Biochemist: The starting design is a nanobody of 114 residues, docked against a bacterial protein domain from the family named after Aha1, the activator of Hsp90's ATPase. How does it sit? Here are both chains, each numbered straight through from its first residue rather than by an antibody scheme.
Target, an Activator of Hsp90 ATPase homologue 1/2-like C-terminal domain-containing protein: MKESDRIKVSVMVEAPLDFVWTCWVTPKHITQWNHASPDWHTPGATNDLKEDGRFSYRMEAKDGSVGFDFEGTYTEIKEKERIAFTLDDGRGVRVLFIPKEDGVLVEETFDPEEENSKELQRSGWQAILNSFKTYVESKNK
Starting nanobody: QVQLVETGGGLVQPGGSLRLSCTASGFTEPIFLMTWYRQAPGKQRELVAVINSVFNRINYTDSVRGRFTISRDNTKNMVYLQMNSLKPEDTAVYYCNVSSSDSWGQGTQVTVSS

Co-folded model of the target and the binder:
């Protein structure tokens, strides 16, 4: 897929790179920030953080009535710099951790799926990044 | 301002069908999560069905799976709930909601009674 066809979202996280990375990859943190709205949560996560390793995040409505697993396989890991993976539907994702003077720019670039508009997909992935920013900054003391 | 209007409720016999509609207006951002909830007298509001466009998933609570179908029309910002094989236990006020909206409509009453 051409880079111009991929969707990009980003957030500036005002925290040290080591902590931003730790919050991104550690299951106990993932379960706190991985949601796009307050009606959903991630009650469990596993993360085998290595090339060809897999991650699996259990996502549920807070009342427990519906849920699904968000899963993928890592294709590249460069500690505190870059993560790439393939979702189980074949879509590629790249995550960059870019140091800045006031924090870390976290940038996700992903392949769109064809069922929803790019605008819908962008807004949803951005909402999760915003949840990540809020979580990390609230814990960074 | 975000406004949600639910229509299509009514009185039906067990085994009947209804189609609920939700019109969403006043949004400045794309809507990635569209949900139907219901609230029966004396019970908490419960999720019935959801379209989650972030993960391209449609989910149903177990009690309605196979009987209800959620769908959306992106060109009109409309969400539908097709309800088949209705049971007395489905009697409730049905609400739609979108993403993290604090706004709720008045809901639409569904009554399933012989």
């Amino acid at each position: 897929m051409k880079e111009s066809d991929r969707i990009k979202v980003s957030v500036m996280v005002e925290a040290p790179l080591d902590f931003v990375w730790t919050c991104w990859v550690t299951p106990k943190h993932i379960t706190q920030w991985n949601h796009a709205s307050p009606d959903w949560h991630t009650p469990g996560a596993t993360n085998d953080l290595k090339e060809d390793g897999r991650f699996s995040y259990r996502m549920e409505a807070k009342d427990g009535s519906v849920g699904f697993d968000f899963e993928g396989t890592y294709t590249e890991i460069k500690e505190k710099e870059r993560i790439a993976f393939t979702l189980d539907d074949g879509r590629g994702v790249r995550v960059l951790f870019i140091p800045k003077e006031d924090g870390v720019l976290v940038e996700e670039t992903f392949d769109p799926e064809e069922e929803n508009s790019k605008e819908l997909q962008r807004s949803g992935w951005q909402a999760i990044l915003n949840s990540f920013k809020t979580y990390v900054e609230s814990k960074n003391k | 301002q975000v406004q949600l209007v639910e229509t299509g409720g009514g009185l039906v016999q067990p085994g009947g069908s209804l189609r609920l509609s939700c019109t969403a207006s006043g949004f400045t951002e794309p809507i990635f999560l569209m949900t139907w909830y219901r609230q029966a007298p004396g019970k908490q509001r419960e999720l019935v069905a959801v379209i989650n466009s972030v993960f391209n998933r449609i989910n149903y609570t177990d009690s309605v799976r196979g009987r209800f179908t959620i769908s959306r029309d992106n060109t009109k910002n409309m969400v539908y709930l097709q309800m088949n094989s209705l049971k007395p236990e489905d009697t409730a006020v049905y609400y739609c909601n979108v993403s993290s909206s604090d706004s709720w409509g008045q809901g639409t009453q569904v009554t399933v009674s012989s």

Structural biologist: It leans on the target mostly through CDR1 and CDR2. The surface it covers combines one face of a helix (target Leu120, Ser123, Gly124, Ala127, Ile128), some strand residues (Met59, Val66, Gly67, Phe68, Phe70) and nearby loops (Ala36, Trp40, Glu113, Glu115, Asn116). In CDR1, the binder's Phe32 lies against the helix and Leu33 against Trp40. In CDR2, Phe55 reaches a greasy patch formed by Met59, Phe68, Phe70 and Ile128, while Ser53 and Asn56 hydrogen-bond to Asn116. Keep in mind that the structures are computed, and so is every effect on binding: each comes from a structure prediction model's own rating of the interface, with nothing measured.

Biochemist: Begin with CDR2. Ser53 hydrogen-bonds to the target's Asn116 and touches Leu120. What does Ser53Leu do?

Structural biologist: The predicted effect is negative, so Ser53 stays. Leucine might have suited Leu120, but it can't hydrogen-bond through its side chain, and losing the link to polar Asn116 is a likely reason for the drop. The model doesn't place the variant reliably, so its new contacts can't be read.

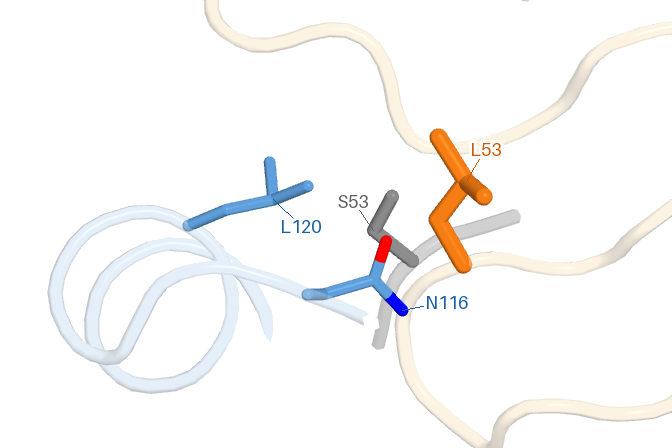
Ser53Leu in close-up, with the old side chain in gray, the new one in orange and the target's Asn116 and Leu120 in blue. These views use one predicted model apiece and draw its polar contacts as dashes; the discussion ignores those that don't recur across predictions.

Biochemist: Next is Phe32 in CDR1, which rests on Ala36, Ser123, Gly124 and Ala127 of the target. How does Phe32Ser fare?

Structural biologist: It ranks far lower than the best design so far, and Phe32 is kept. Serine is small and polar, so it probably can't fill the space a phenyl ring covers over those small helix residues. Again, the variant's own placement is too uncertain to describe.

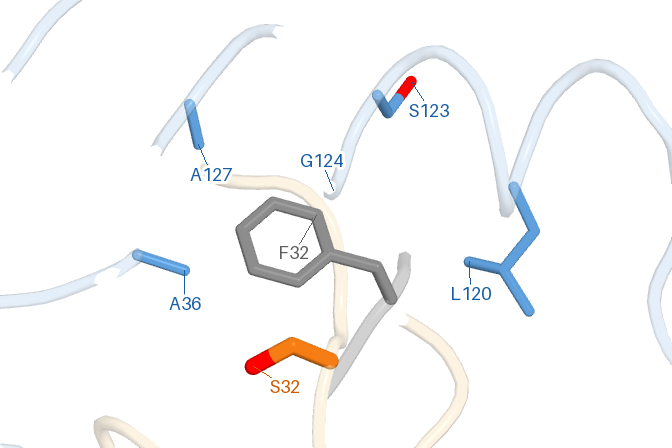
Phe32Ser beside the target's Ala36, Leu120, Ser123, Gly124 and Ala127.

Biochemist: And Phe32Gln, which is polar but longer?

Structural biologist: That candidate is also predicted to bind more weakly, though the drop isn't described as large this time. Phe32 remains. Glutamine restores some bulk but not the aromatic, nonpolar surface, which is probably what this spot rewards. No dependable contacts are predicted for the new side chain.

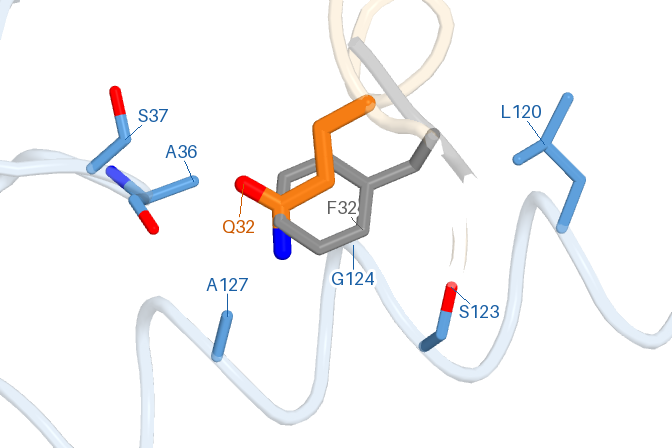
Phe32Gln with the target's Ala36, Ser37, Leu120, Ser123, Gly124 and Ala127.

Biochemist: Turn to CDR3. Ser100 only grazes the target's Ser37 and Pro38. What about Ser100Asp?

Structural biologist: The mutation is expected to hurt, and the serine stays. So slight a contact doesn't explain much by itself. One possibility is charge: the target's Asp39 is close by, and a second acid would tend to be repelled. The variant's pose is unreliable, so that remains a guess.

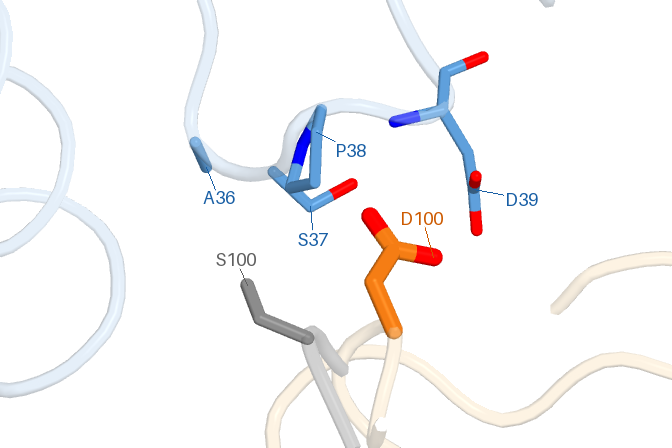
Ser100Asp laid onto the earlier design's pose, near the target's Ser37, Pro38 and Asp39.

Biochemist: Asn59, at the end of CDR2, touches Val66, and its side chain hydrogen-bonds to the backbone of Gly67. What happens with Asn59Ser?

Structural biologist: This one ranks higher and becomes the best design so far, so Ser59 is carried forward. Serine keeps both the Val66 contact and the hydrogen bond to Gly67's backbone. Elsewhere, the binder's Arg72 gains a hydrogen bond to the target's Asn116, which may contribute, but the contacts at position 59 itself don't account for the gain.

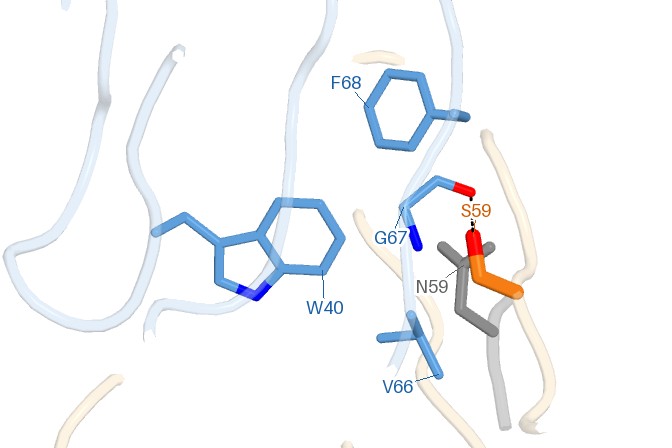
Asn59Ser with the target's Trp40, Val66, Gly67 and Phe68.

Biochemist: Phe55 sits on that greasy patch of Met59, Phe68, Phe70 and Ile128. Does Phe55Val hold up?

Structural biologist: No, it is predicted to bind more weakly than the best design so far, and Phe55 stays. Valine still touches Met59, Phe68 and Phe70 but no longer reaches Ile128, and Ser59 loses its contact with Val66. The likely reason is size: valine is nonpolar too, but it covers less of the patch.

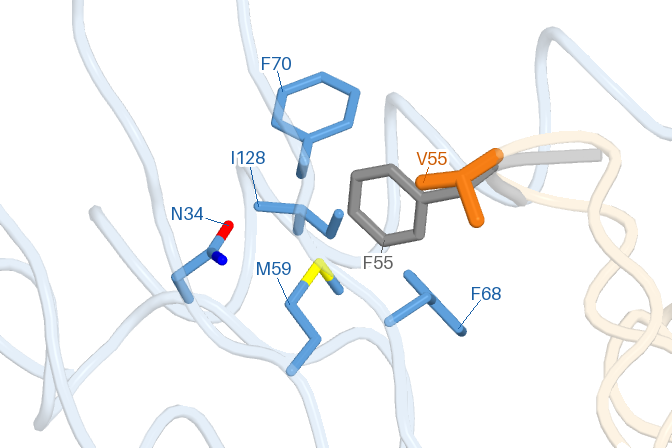
Phe55Val beside the target's Asn34, Met59, Phe68, Phe70 and Ile128.

Biochemist: Asn52, also in CDR2, rests on the target's Phe68. Try Asn52Val.

Structural biologist: The predicted effect is strongly negative, and Asn52 is retained. Valine is nonpolar, so hydrophobic contact with Phe68 can't be all that matters here. The asparagine's polar amide may be needed, although no hydrogen bond from it to the target is predicted. The variant itself has no trustworthy pose.

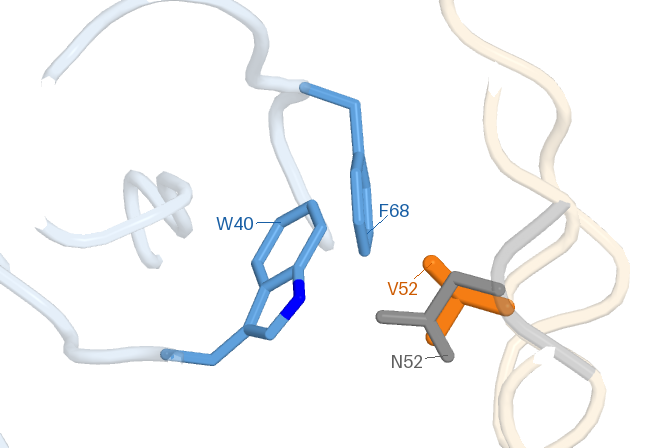
Asn52Val with the target's Trp40 and Phe68.

Biochemist: Ile31 in CDR1 makes only a glancing contact with Leu120. What does the larger Ile31Phe do?

Structural biologist: It ranks lower, so Ile31 stays. The phenylalanine touches Leu120 as lightly as the isoleucine did. Neighboring Pro30 picks up a contact with Leu120, but Arg72 loses its hydrogen bond to the target's Asn116. That loss may be part of the cost; the added ring shows no clear benefit.

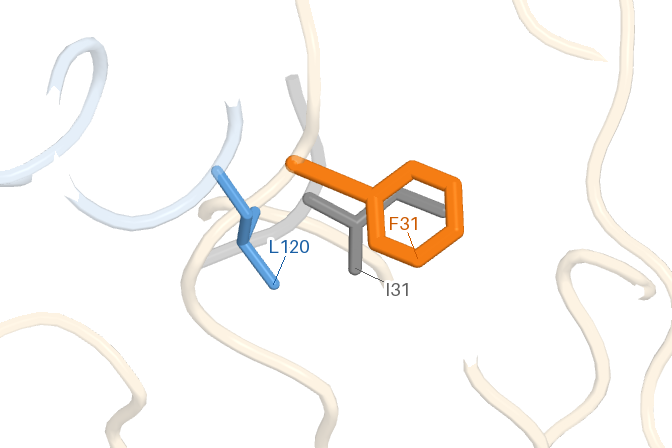
Ile31Phe near the target's Leu120.

Biochemist: Back to position 53, where serine bonds to Asn116 and touches Leu120. How about Ser53Arg?

Structural biologist: Here the predicted effect is positive, and Arg53 joins Ser59 in the new best design so far. Arginine keeps the side-chain hydrogen bond to Asn116 and the contact with Leu120, and position 53 adds a backbone hydrogen bond to Asn116. Val54 gives up its backbone bond to Trp125 and its contact with Ile128, so there is a price. A long side chain that is still polar probably suits this spot.

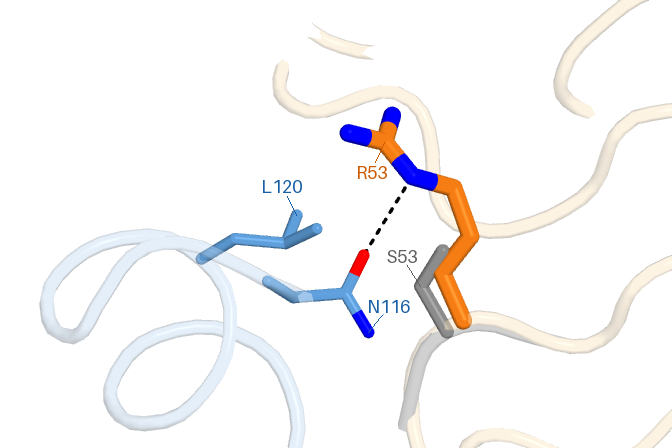
Ser53Arg with the target's Asn116 and Leu120.

Biochemist: Leu33 in CDR1 now touches both Asp39 and Trp40. What about Leu33Pro?

Structural biologist: It is predicted to bind much more weakly, and Leu33 stays for now. Proline's ring restricts the backbone, so it may disturb the shape of CDR1, including neighboring Phe32. With no reliable pose for the variant, that can't be confirmed.

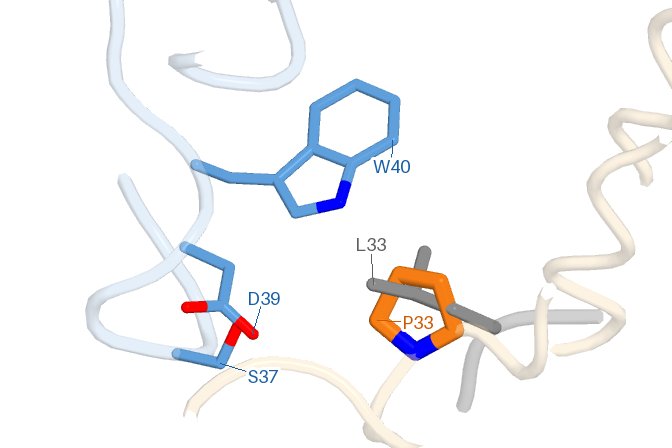
Leu33Pro beside the target's Ser37, Asp39 and Trp40.

Biochemist: Position 52 again, this time Asn52Ile, a bigger aliphatic than valine.

Structural biologist: This candidate ranks far lower, and the asparagine is kept. Isoleucine actually holds on to Phe68 and adds Trp40, so its own contacts don't explain the result. Val54 does lose Ala36, and Ser59 loses its contact with Gly67. As with valine, the missing polar group is the simplest suspect.

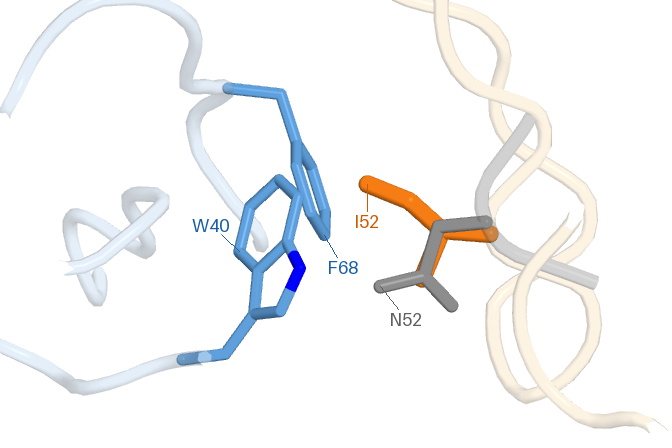
Asn52Ile with the target's Trp40 and Phe68.

Biochemist: Then position 33 once more, with Leu33Ser. That trades a greasy side chain for a small polar one beside Asp39 and Trp40.

Structural biologist: The mutation is expected to help, and the best design so far now carries Ser33, Arg53 and Ser59. Where leucine only packed, serine hydrogen-bonds to both Asp39 and Trp40. The binder's Tyr37 also gains a hydrogen bond to the target's Asp63, and Asn52 now reaches Trp40. Some packing goes: Pro30 leaves Ser123, Val50 leaves Val66 and Val54 leaves Ala36. The new polar contacts plausibly outweigh those losses.

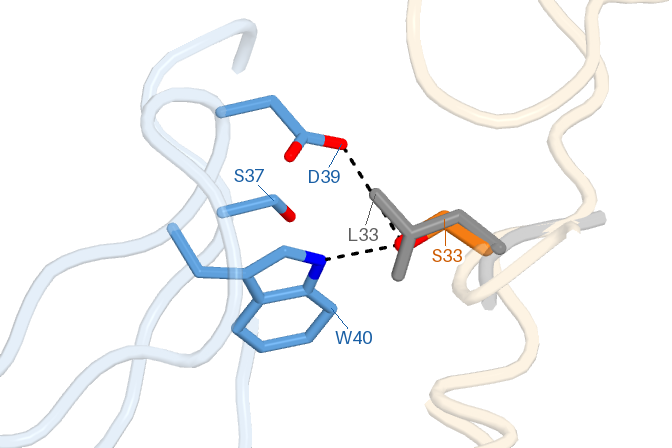
Leu33Ser beside the target's Ser37, Asp39 and Trp40.

Biochemist: Ser59 touches Val66 and Gly67 and bonds to Gly67's backbone. Does Ser59Asp change anything?

Structural biologist: Hardly: it ranks about level with the best design so far, so Ser59 stays. Aspartate reproduces both contacts and the hydrogen bond to Gly67's backbone, and Val50 regains Val66. Another short side chain that can hydrogen-bond seems to do the same job, with no evident advantage from its charge.

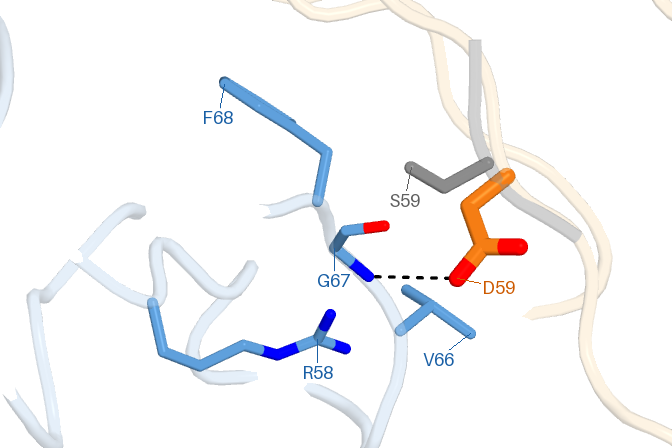
Ser59Asp with the target's Val66, Gly67 and Phe68.

Biochemist: Val54 lies against Gly124 on the helix. Consider Val54Lys.

Structural biologist: The predicted effect is negative, and by a wide margin. Val54 remains. A long, charged side chain is probably a poor replacement for a compact, nonpolar one pressed against the helix. The model finds no dependable arrangement for the variant, so where the lysine would go is unknown.

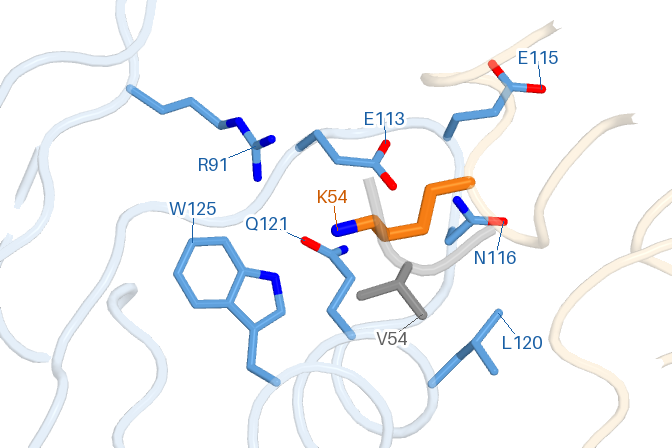
Val54Lys laid onto the earlier design's pose, near the target's Arg91, Glu113, Glu115, Asn116, Leu120, Gln121 and Trp125.

Biochemist: Val54Ser, then, which is small and uncharged?

Structural biologist: It too is predicted to bind far more weakly, and valine is kept. Serine avoids lysine's length and charge, so those can't be the whole story. What both replacements lack is valine's nonpolar surface, which is the likelier requirement. The pose is again unreliable.

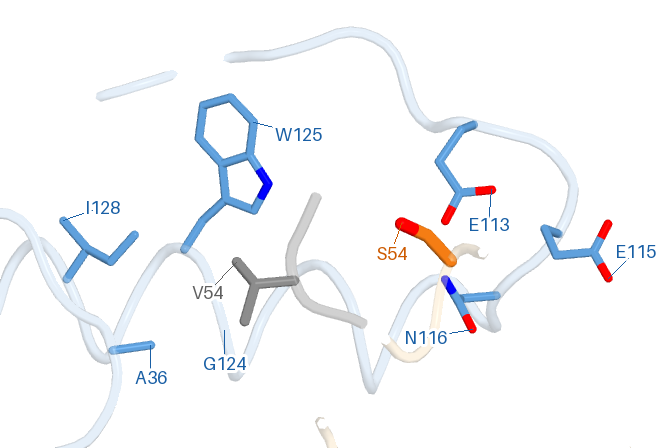
Val54Ser laid onto the earlier design's pose, near the target's Ala36, Glu113, Glu115, Asn116, Gly124, Trp125 and Ile128.

Biochemist: Position 59 with a longer polar side chain: Ser59Gln?

Structural biologist: That ranks lower, so Ser59 stays. Glutamine keeps the Val66 and Gly67 contacts and the hydrogen bond to Gly67's backbone, so the local contacts don't separate it from serine. The visible change is in CDR3, where Ser100 loses a hydrogen bond to the target's Asp63. The extra length may push things slightly out of place, but that is only an inference.

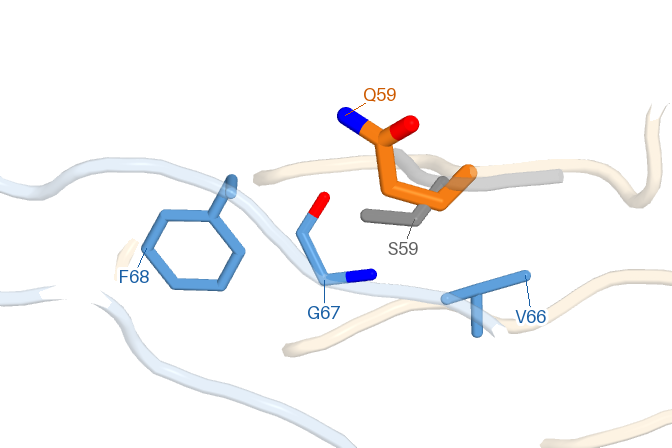
Ser59Gln with the target's Val66, Gly67 and Phe68.

Biochemist: Asn56 sits against two acids, Glu113 and Glu115. What does Asn56Asp do there?

Structural biologist: It comes out roughly even with the best design so far, and Asn56 is kept. Aspartate gains a hydrogen bond to Asn116 but brings a negative charge close to Glu113, which should be unfavorable. Arg53 also loses its backbone bond to Asn116, and Ser100 its bond to Asp63. Gains and losses may simply cancel.

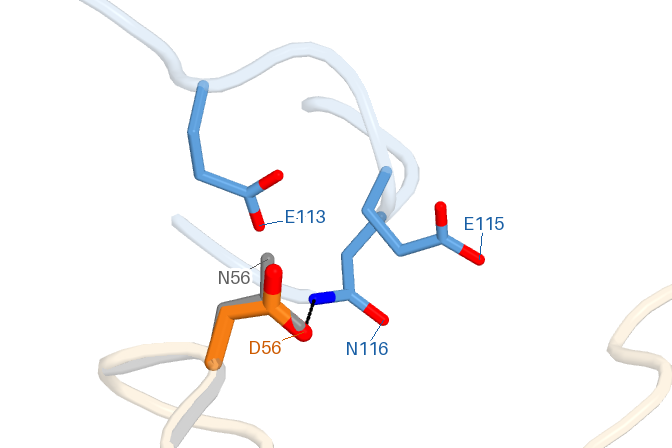
Asn56Asp beside the target's Glu113, Glu115 and Asn116.

Biochemist: With Ser33 in place, Asn52 touches Trp40 as well as Phe68. Does Asn52Ile behave differently in this setting?

Structural biologist: It doesn't: the candidate is again predicted to bind much more weakly, and Asn52 stays. This time the model gives no reliable pose. An aliphatic side chain at 52 has now fared badly with either leucine or serine at position 33, which fits a need for something polar there.

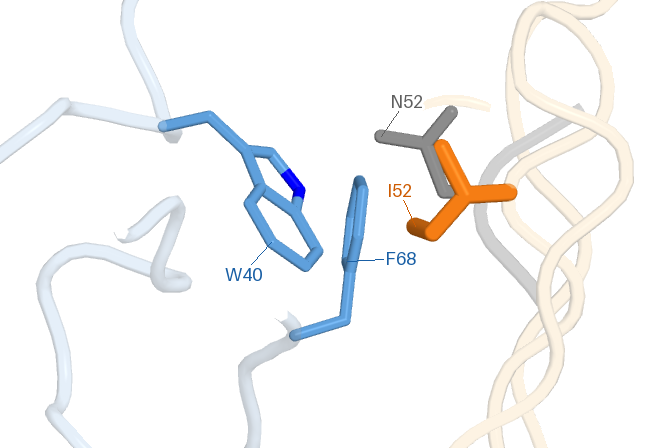
Asn52Ile, on the design carrying Ser33, with the target's Trp40 and Phe68.

Biochemist: So which design comes out on top, and how does it compare with the start?

Structural biologist: The one carrying Leu33Ser, Ser53Arg and Asn59Ser. It ranks far higher than the starting design, and its predicted interface is a confident one, though whether it really binds is unknown.
Final nanobody: QVQLVETGGGLVQPGGSLRLSCTASGFTEPIFSMTWYRQAPGKQRELVAVINRVFNRISYTDSVRGRFTISRDNTKNMVYLQMNSLKPEDTAVYYCNVSSSDSWGQGTQVTVSS

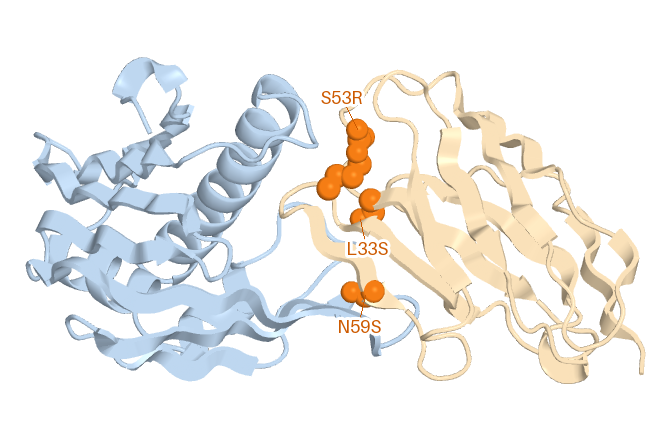
The whole final complex, with the target in pale blue, the binder in pale orange and the side chains that differ from the start as orange spheres.

Biochemist: What does this target want from a binder, then?

Structural biologist: The predictions favor a nonpolar core ringed by polar contacts. For the core, they favor an aromatic at 32 against the helix, a large aromatic at 55 over Met59, Phe68, Phe70 and Ile128, and a compact nonpolar residue at 54 beside Gly124. Polar replacements at 32 and 54 rank lower, as does the smaller valine at 55.

Around that core, small, polar serine is favored at 33, next to Asp39 and Trp40, and proline is best avoided. Position 53 favors a side chain that can hydrogen-bond to Asn116: arginine over serine, and serine over leucine. Asparagine at 52 looks hard to replace with an aliphatic, for reasons the contacts don't fully show. At 59, serine ranks above asparagine and glutamine, and aspartate about equals it.

Charge deserves care, because this surface is rich in acids: Asp39, Asp63, Glu113 and Glu115. In the final model, the binder's Arg72 forms a salt bridge with Glu115, while Tyr37 and Ser100 hydrogen-bond to Asp63. Added acids bring no predicted gain: aspartate is roughly neutral at 56 and 59 and unfavorable at 100. Positive charge isn't welcome everywhere either, since lysine at 54 ranks far lower. The predictions favor placing it at the rim, as with Arg53, and keeping the center nonpolar.